# Mutating a minibinder against a Fusarium DUF7053 protein

The target is a DUF7053 domain-containing protein from Fusarium.

Target sequence: MRSKHRVLVTAPIPSLVPPEVVLAHIQTFTPLLKHNAVFTSFSEIPPDTARVHSEPFFGPPNSSVRSFLCFQRLELVAGLTQDEYWPITFLKIHNGVRARVDARASVTVWIECLVRQAQDPGTPSSSGTSSGSGTPSSSGTLTDEWELFEEVVVEAHGLLMPFVSRMTEVAHRGICQRIMDDIIESRKSGKAV

Starting binder sequence: EIIKFTFDELYKLFQRGKGHGFTKGETRKEFKKLYKDMDPSDRFYFAFYIFFYDYFNDDDDDD

The predicted pose of the binder on its target:
Amino acid sequence: MRSKHRVLVTAPIPSLVPPEVVLAHIQTFTPLLKHNAVFTSFSEIPPDTARVHSEPFFGPPNSSVRSFLCFQRLELVAGLTQDEYWPITFLKIHNGVRARVDARASVTVWIECLVRQAQDPGTPSSSGTSSGSGTPSSSGTLTDEWELFEEVVVEAHGLLMPFVSRMTEVAHRGICQRIMDDIIESRKSGKAV
Amino acid sequence: EIIKFTFDELYKLFQRGKGHGFTKGETRKEFKKLYKDMDPSDRFYFAFYIFFYDYFNDDDDDD
């Protein structure tokens, strides 16, 4: 009996920051690891090619595939710690990245991180393709404002899901804002990313 | 060196970390099936996820 849980995280991209700068930054992959709230370190590893080719979420063969081993430290009791590691594989897509984690105890995580236009001001049914919205009364459409967006889906056994979903939420809470804060700070010091 | 948990220890930890929407008999039966169906090494990681939940559950009662 397996179930799925979704986590959605966003942060605005300030108008002073070009969206293409944010996109290039996340497409290096490591900002998503650096700003994950539970990983203490990470290192690059060779990808599991068979696993990558069998994953529909990754689409057809993609030369941008990279894999990392991420480390998490947890204190089980006072003075006793356990270090655990999690493999993650990324690839680029045109407006962001996709990733997959194969965690222990048959837990699977899919991550999609995108740079996209915000659709907030006064238009509830907003989309680049919703030309047939049919209600011109509100003048809101796509805005010139951009956002960094992340969707995380975790799949696990239903009895595990309360615990795993909390771990996922803690790991990704605020990640987009932390990535944006890092970009903004680096640009203050000299317009470098 | 992975800490080993008996079924009863792991089940008690699971019950403490999750509310009880089901009867104890049904939950225990499902949990025992999951425990037996897991690879033995993955049983520790079950406990790891439960410890993670306890560690980061700041809305625990009675702070």

All structures and binding effects described here come from computation, not from measurements at the bench.

## Candidate 1

Q: Binder Lys18, in helix 1, touches target Pro162, while binder Phe52, in helix 3, meets target Val38, Gln72, Leu74, Met167 and Val170. With Lys18Leu and Phe52Val, is the predicted hold firmer?

A: Yes, and this becomes the baseline. Leu18 adds target Phe163, while Val52 keeps only target Leu74 and Met167. Leucine plausibly suits the nonpolar patch better than lysine, though neither mutation is tested alone.

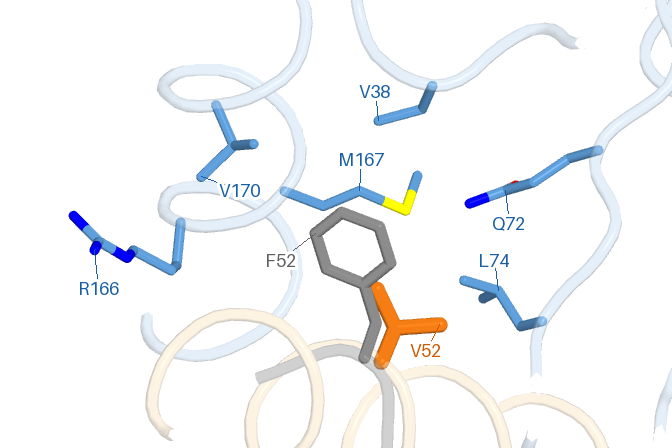
Phe52Val near target Leu74 and Met167, with the old side chain gray, the new one orange and target residues blue. Throughout, dashed lines are the polar contacts of just the one model drawn; the text follows the consensus of the predictions, so the two can differ.

## Candidate 2

Q: Binder Phe5, in a loop, has no steady partner. Phe14 in helix 1 touches target Leu159 and Phe163. In helix 3, Tyr45 meets target Arg104 and hydrogen-bonds to Glu84, and Phe51 covers target Leu76. Do Phe5Tyr, Phe14Tyr, Tyr45Gln and Phe51Gln sacrifice predicted strength?

A: Yes, a great deal. No reliable binding arrangement emerges. Putting polar glutamine against target Leu76 is one possible cause.

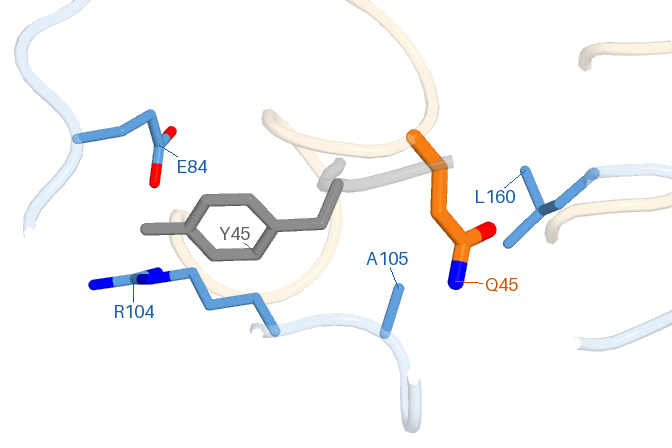
Tyr45Gln with target Glu84, Arg104 and Ala105.

## Candidate 3

Q: In binder helix 3, Asp42 grazes target Ala105, and Phe56 touches target Val38 and Val170. Do Asp42Pro and Phe56Asn enhance modelled binding?

A: No, they reduce it sharply, leaving the binder's placement uncertain. Asparagine may suit the valines poorly, or proline may disturb the helix's start.

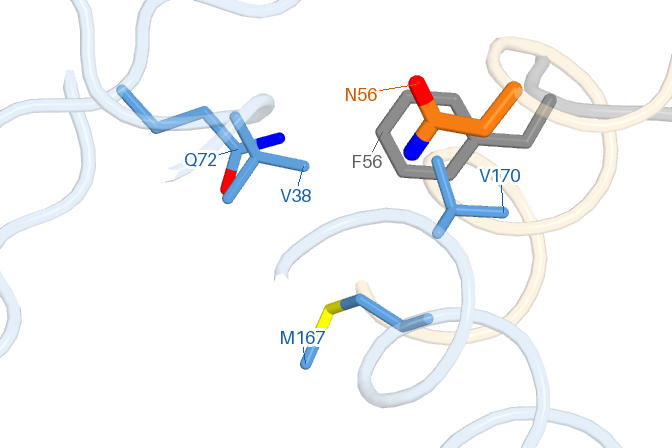
Phe56Asn with target Val38, Met167 and Val170.

## Candidate 4

Q: Binder Phe48, in helix 3, spans target Leu76, Gln82, Glu84 and Trp86, and Phe56 meets target Val38 and Val170. Binder Tyr11 has no steady partner, and Asp62 in the tail brushes target Arg166. What is the predicted verdict on Tyr11Trp, Phe48Ile, Phe56Leu and Asp62Phe: tighter, looser or the same?

A: Tighter, giving a new baseline. Ile48 keeps only target Leu76, and Leu56 meets target Met167 and Val170. Binder Trp11 and Phe62 make no lasting contact. Smaller nonpolar groups may seat helix 3 better, but the credit cannot be divided.

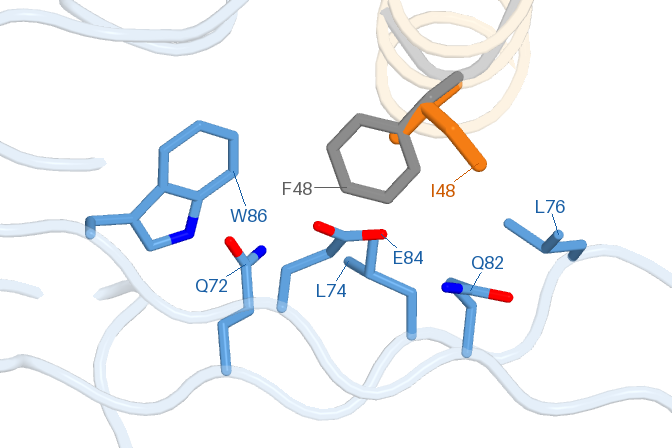
Phe48Ile with target Leu76, Gln82, Glu84 and Trp86.

## Candidate 5

Q: Binder Ile48 rests on target Leu76, and Leu56 on target Met167 and Val170. Are Ile48Asn and Leu56Phe expected to help or hurt?

A: Hurt, badly, with no dependable complex. Earlier baselines accommodate Phe56, so suspicion falls more on polar Asn48 facing a leucine.

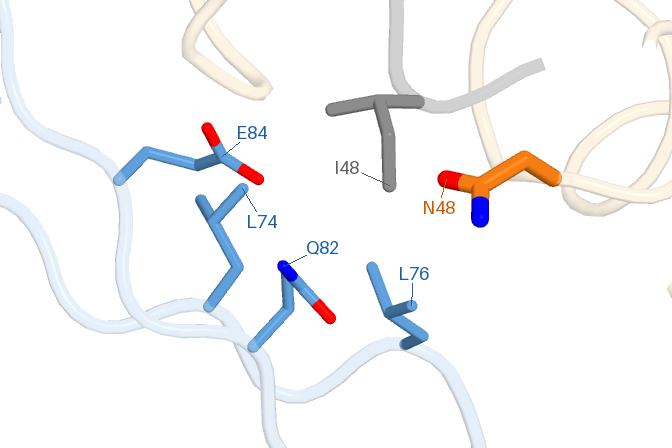
Ile48Asn, overlaid on the baseline's pose, with target Leu74 and Leu76.

## Candidate 6

Q: Binder Phe14 touches target Leu159 and Phe163, Tyr45 target Glu84 and Arg104, and Leu56 target Met167 and Val170. Binder Lys36, in helix 2, has no steady partner. Could Phe14Tyr, Lys36Asp, Tyr45Gln and Leu56Asp boost predicted binding?

A: No, they likely reduce it. Tyr14 hydrogen-bonds to the backbone of target Leu159, and Gln45 to target Glu84 and Arg104. However, Asp56 loses its nonpolar partners, and binder Val52 loses target Met167. Those losses may outweigh the added bonds.

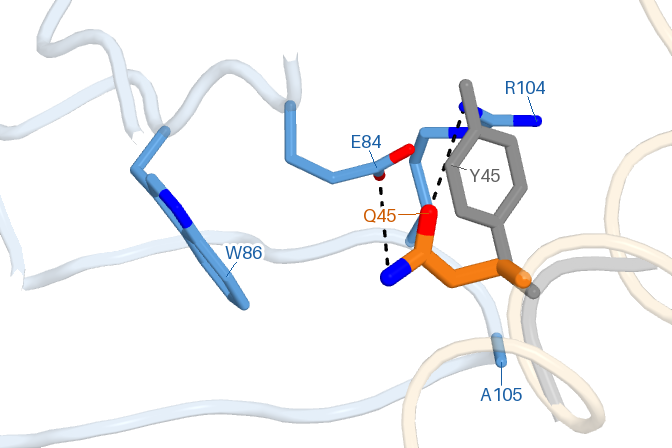
Tyr45Gln with target Glu84, Trp86 and Arg104.

## Candidate 7

Q: Binder Leu18 touches target Pro162 and Phe163, and Phe46 in helix 3 touches target Leu160 and Phe163. With Leu18Tyr and Phe46Tyr, is the modelled hold firmer?

A: No, far weaker. Both keep their partners, and Tyr46 hydrogen-bonds to the backbone of target Leu159, though binder Tyr45 loses its bond to target Glu84. The contacts hardly explain such a drop; crowding or burial of a hydroxyl might.

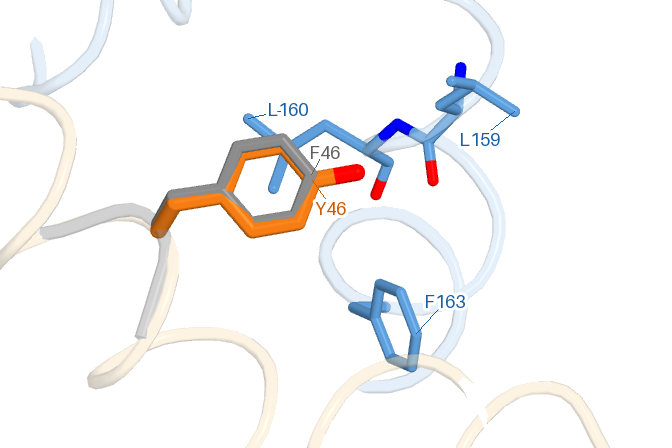
Phe46Tyr with target Leu159, Leu160 and Phe163.

## Candidate 8

Q: Along binder helix 3, Asp42 meets target Ala105, Tyr45 target Glu84 and Arg104, Phe46 target Leu160 and Phe163, and Leu56 target Met167 and Val170. Do Asp42Glu, Tyr45Arg, Phe46Lys and Leu56Ile sacrifice predicted strength?

A: Yes, heavily, and no convincing pose remains. Lys46 would bring charge into a nonpolar patch, and Arg45 might repel target Arg104.

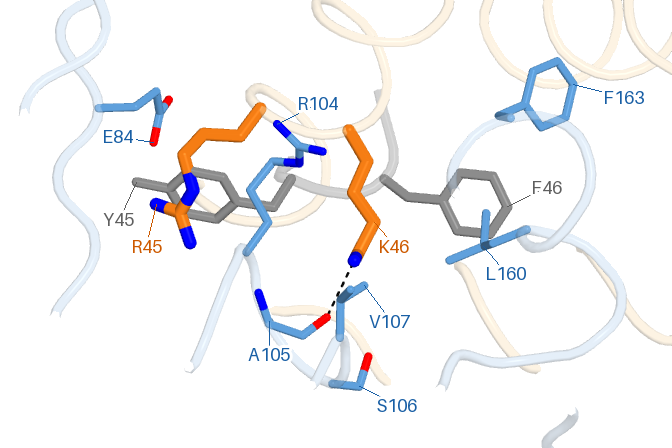
Phe46Lys and Tyr45Arg with target Glu84, Arg104, Leu160 and Phe163.

## Candidate 9

Q: Binder Leu34, in helix 2, touches target His157 and Leu159. In helix 3, Ile50 meets target Phe163, and Tyr53 target Pro162, Phe163 and Arg166. Do Leu34Asn, Ile50Leu and Tyr53Gln enhance computed binding?

A: No, it falls steeply, and the binder cannot be placed with confidence. The two amides probably cover this largely nonpolar surface poorly.

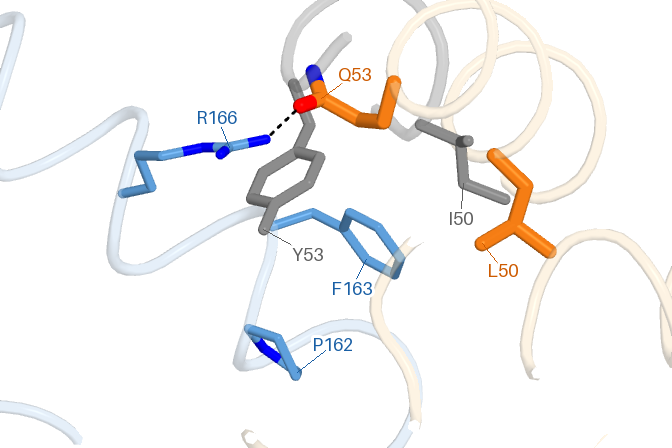
Tyr53Gln and Ile50Leu with target Pro162, Phe163 and Arg166.

## Candidate 10

Q: Binder Gly17, in helix 1, just reaches target Phe163, and Tyr55, in helix 3, grazes target Glu75. Binder Lys24, in a loop, has no steady partner. Is predicted binding tighter, looser or the same with Gly17Ala, Lys24Asp and Tyr55Lys?

A: Tighter, and all three join the baseline. Ala17 settles against target Phe163, and binder Leu56 gains target Arg166. Lys55 still only grazes target Glu75, and Asp24 stays unengaged. Alanine may fill a small gap and steady the helix, although its effect is not isolated.

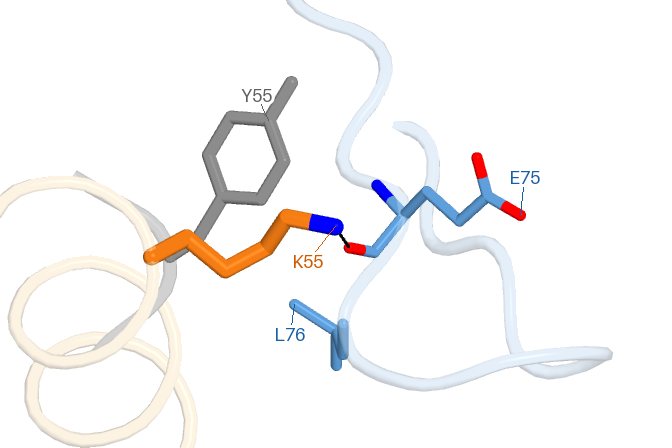
Tyr55Lys with target Glu75 and Leu76.

## Candidate 11

Q: Binder Phe14 touches target Leu159 and Phe163, and Glu30 in helix 2 also meets target Leu159. Tyr45 lies against target Glu84 and now hydrogen-bonds to target Arg104, while Phe62 has no steady partner. Should Phe14Tyr, Glu30Asp, Tyr45Gln and Phe62Asn help or hurt predicted binding?

A: Neither, really, so the baseline stays. Tyr14 keeps both partners, Asp30 withdraws somewhat, and Gln45 hydrogen-bonds to target Glu84 and Arg104. This suggests that the other mutations drive the losses in candidates 2 and 6, although the baselines differ.

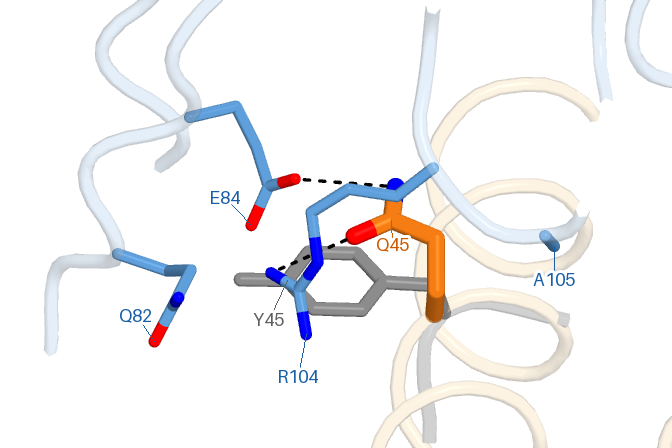
Tyr45Gln with target Gln82, Glu84 and Arg104.

## Candidate 12

Q: Binder Glu30 touches target Leu159, and Lys55 brushes target Glu75. Could Glu30Asp and Lys55Gln boost modelled binding?

A: No, it likely stays level, and neither is kept. Gln55 makes fuller contact with target Glu75, Asp30 only skims target Leu159, and binder Leu56 loses target Arg166. Position 55 apparently needs no positive charge.

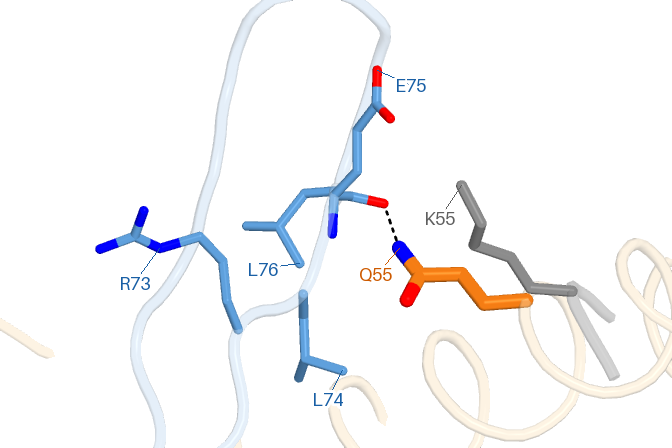
Lys55Gln with target Leu74, Glu75 and Leu76.

## Candidate 13

Q: Early in binder helix 3, Asp42 meets target Ala105, and Phe44 rests against target Gln82. With Asp42Ile and Phe44Asn, is the predicted hold firmer?

A: No, much weaker. Ile42 keeps its partner, but Asn44 has none, and binder Ile48 shifts from target Leu76 to Leu74 and Glu84. The ring may help position this end of the helix, or aspartate may stabilize its first turn.

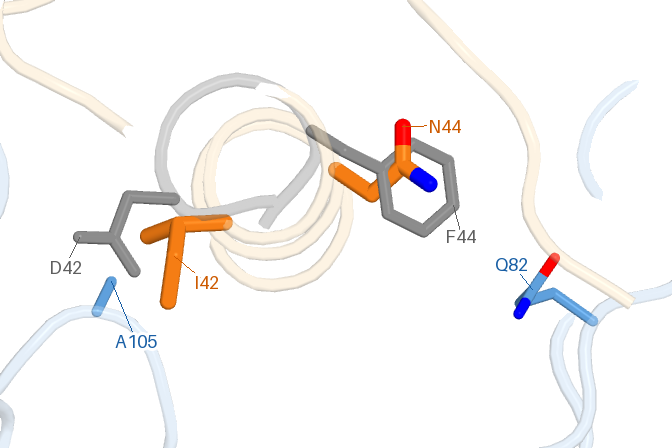
Asp42Ile and Phe44Asn with target Gln82 and Ala105.

## Candidate 14

Q: Binder Leu34 touches target His157 and Leu159, Tyr53 covers target Pro162, Phe163 and Arg166, and Lys55 skims target Glu75. Do Leu34Lys, Tyr53Arg and Lys55Leu sacrifice expected strength?

A: Yes, severely, leaving no trustworthy pose. As in candidate 9, positions 34 and 53 lose nonpolar surface together, and Arg53 may also repel target Arg166.

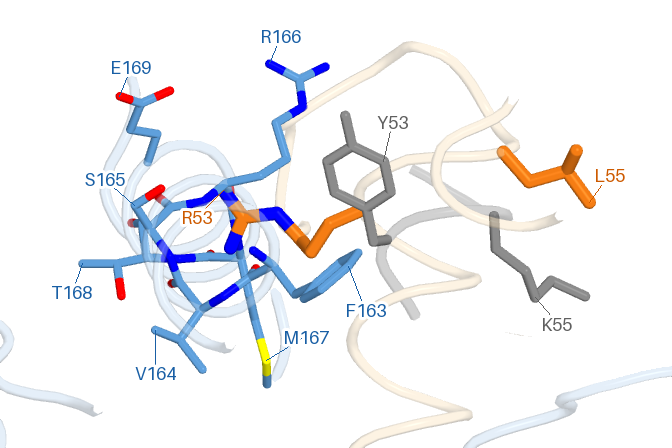
Tyr53Arg and Lys55Leu, overlaid on the baseline's pose, with target Phe163, Arg166 and Met167.

## Candidate 15

Q: Binder Glu1 grazes target Gln82, and Tyr45 meets target Glu84 and Arg104. Tyr49, in helix 3, nestles among target Trp86, Arg104, Val107, Leu160 and Val164, hydrogen-bonding to the Arg104 backbone. Do Glu1Gln, Tyr45Glu and Tyr49Phe enhance predicted binding?

A: No, it is essentially unaltered, and the baseline stands. Glu45 forms a salt bridge with target Arg104 but sits near negative Glu84, so the effects may cancel. Phe49 trades target Arg104 for Met167, suggesting the hydroxyl is dispensable here.

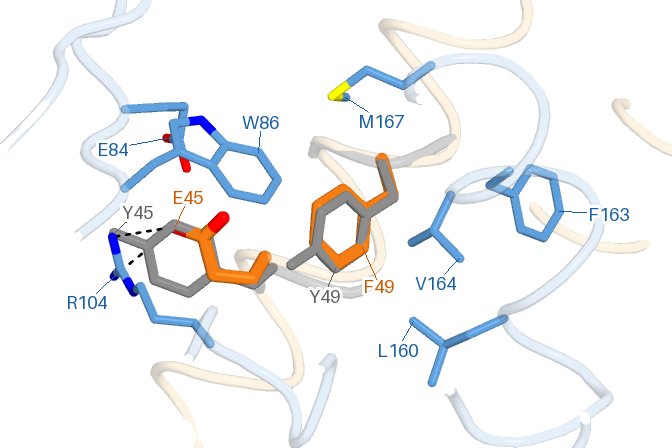
Tyr49Phe and Tyr45Glu with target Glu84, Trp86, Arg104 and Met167.

## Candidate 16

Q: Binder Phe14 touches target Leu159 and Phe163, Leu18 target Pro162 and Phe163, and Tyr49 the pocket around target Trp86 and Val107. What is the predicted verdict on Phe14Leu, Leu18Lys and Tyr49Phe?

A: Far looser. Leu14 loses target Leu159, Lys18 disengages, and Phe49 loses target Trp86 and Arg104. Since candidate 15 tolerates Phe49, the helix 1 mutations are the likelier cause.

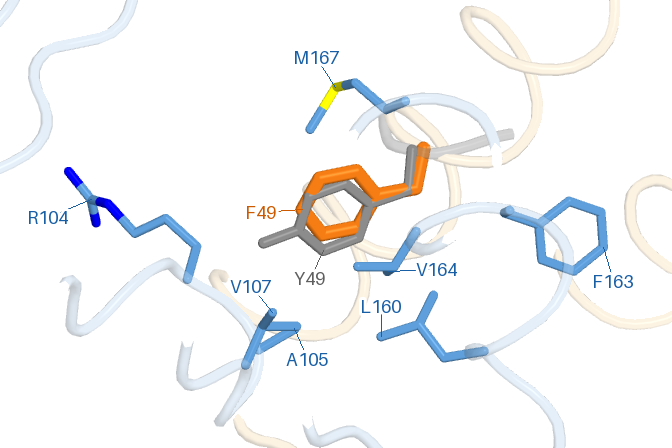
Tyr49Phe with target Arg104, Val107, Leu160 and Val164.

## Candidate 17

Q: Binder Ala17 touches target Phe163, and Phe44 touches target Gln82. Are Ala17Met and Phe44Leu expected to help or hurt?

A: Hurt, greatly. Met17 still meets target Phe163, but Leu44 scarcely reaches target Gln82. Methionine may crowd a small space, or the missing ring may matter, as suspected in candidate 13.

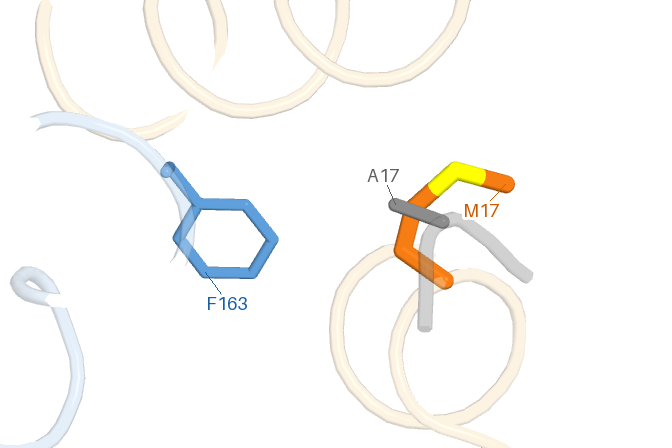
Ala17Met with target Phe163.

## What the predictions favor

Candidate 10 is the best design, predicted to bind far better than the start, with a confidently modelled interface. It carries Tyr11Trp, Gly17Ala, Lys18Leu, Lys24Asp, Phe48Ile, Phe52Val, Tyr55Lys, Phe56Leu and Asp62Phe.

Final binder sequence: EIIKFTFDELWKLFQRALGHGFTDGETRKEFKKLYKDMDPSDRFYFAIYIFVYDKLNDDDDFD

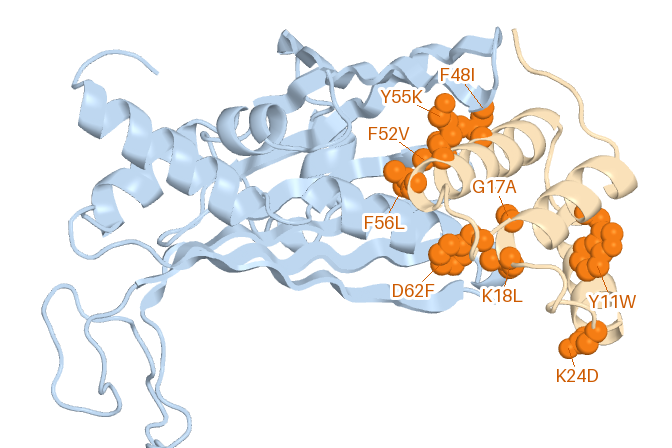
The final complex, with the target pale blue, the binder pale orange and side chains that differ from the start as orange spheres.

The predictions favor nonpolar cover over the target helix from Leu159 to Val170. Binder Phe14, Ala17, Leu18, Phe46, Ile50 and Tyr53 surround target Phe163, while binder Phe31 and Leu34 cover target Leu159. A ring at binder position 49 fills the pocket by target Trp86 and Val107.

Further along, the favored design sets binder Ile48 and Phe51 against target Leu76, and compact Val52 and Leu56 against target Met167. Phe44 and Asp42 appear worth keeping. Binder position 45, between oppositely charged target Glu84 and Arg104, accepts tyrosine, glutamine or glutamate.

Because mutations come in groups, individual blame is uncertain. Still, the predictions discourage polar or charged replacements at binder positions 34, 46, 48, 51, 53 and 56, extra bulk at 17 and 18, and giving up nonpolar contact for additional hydrogen bonds.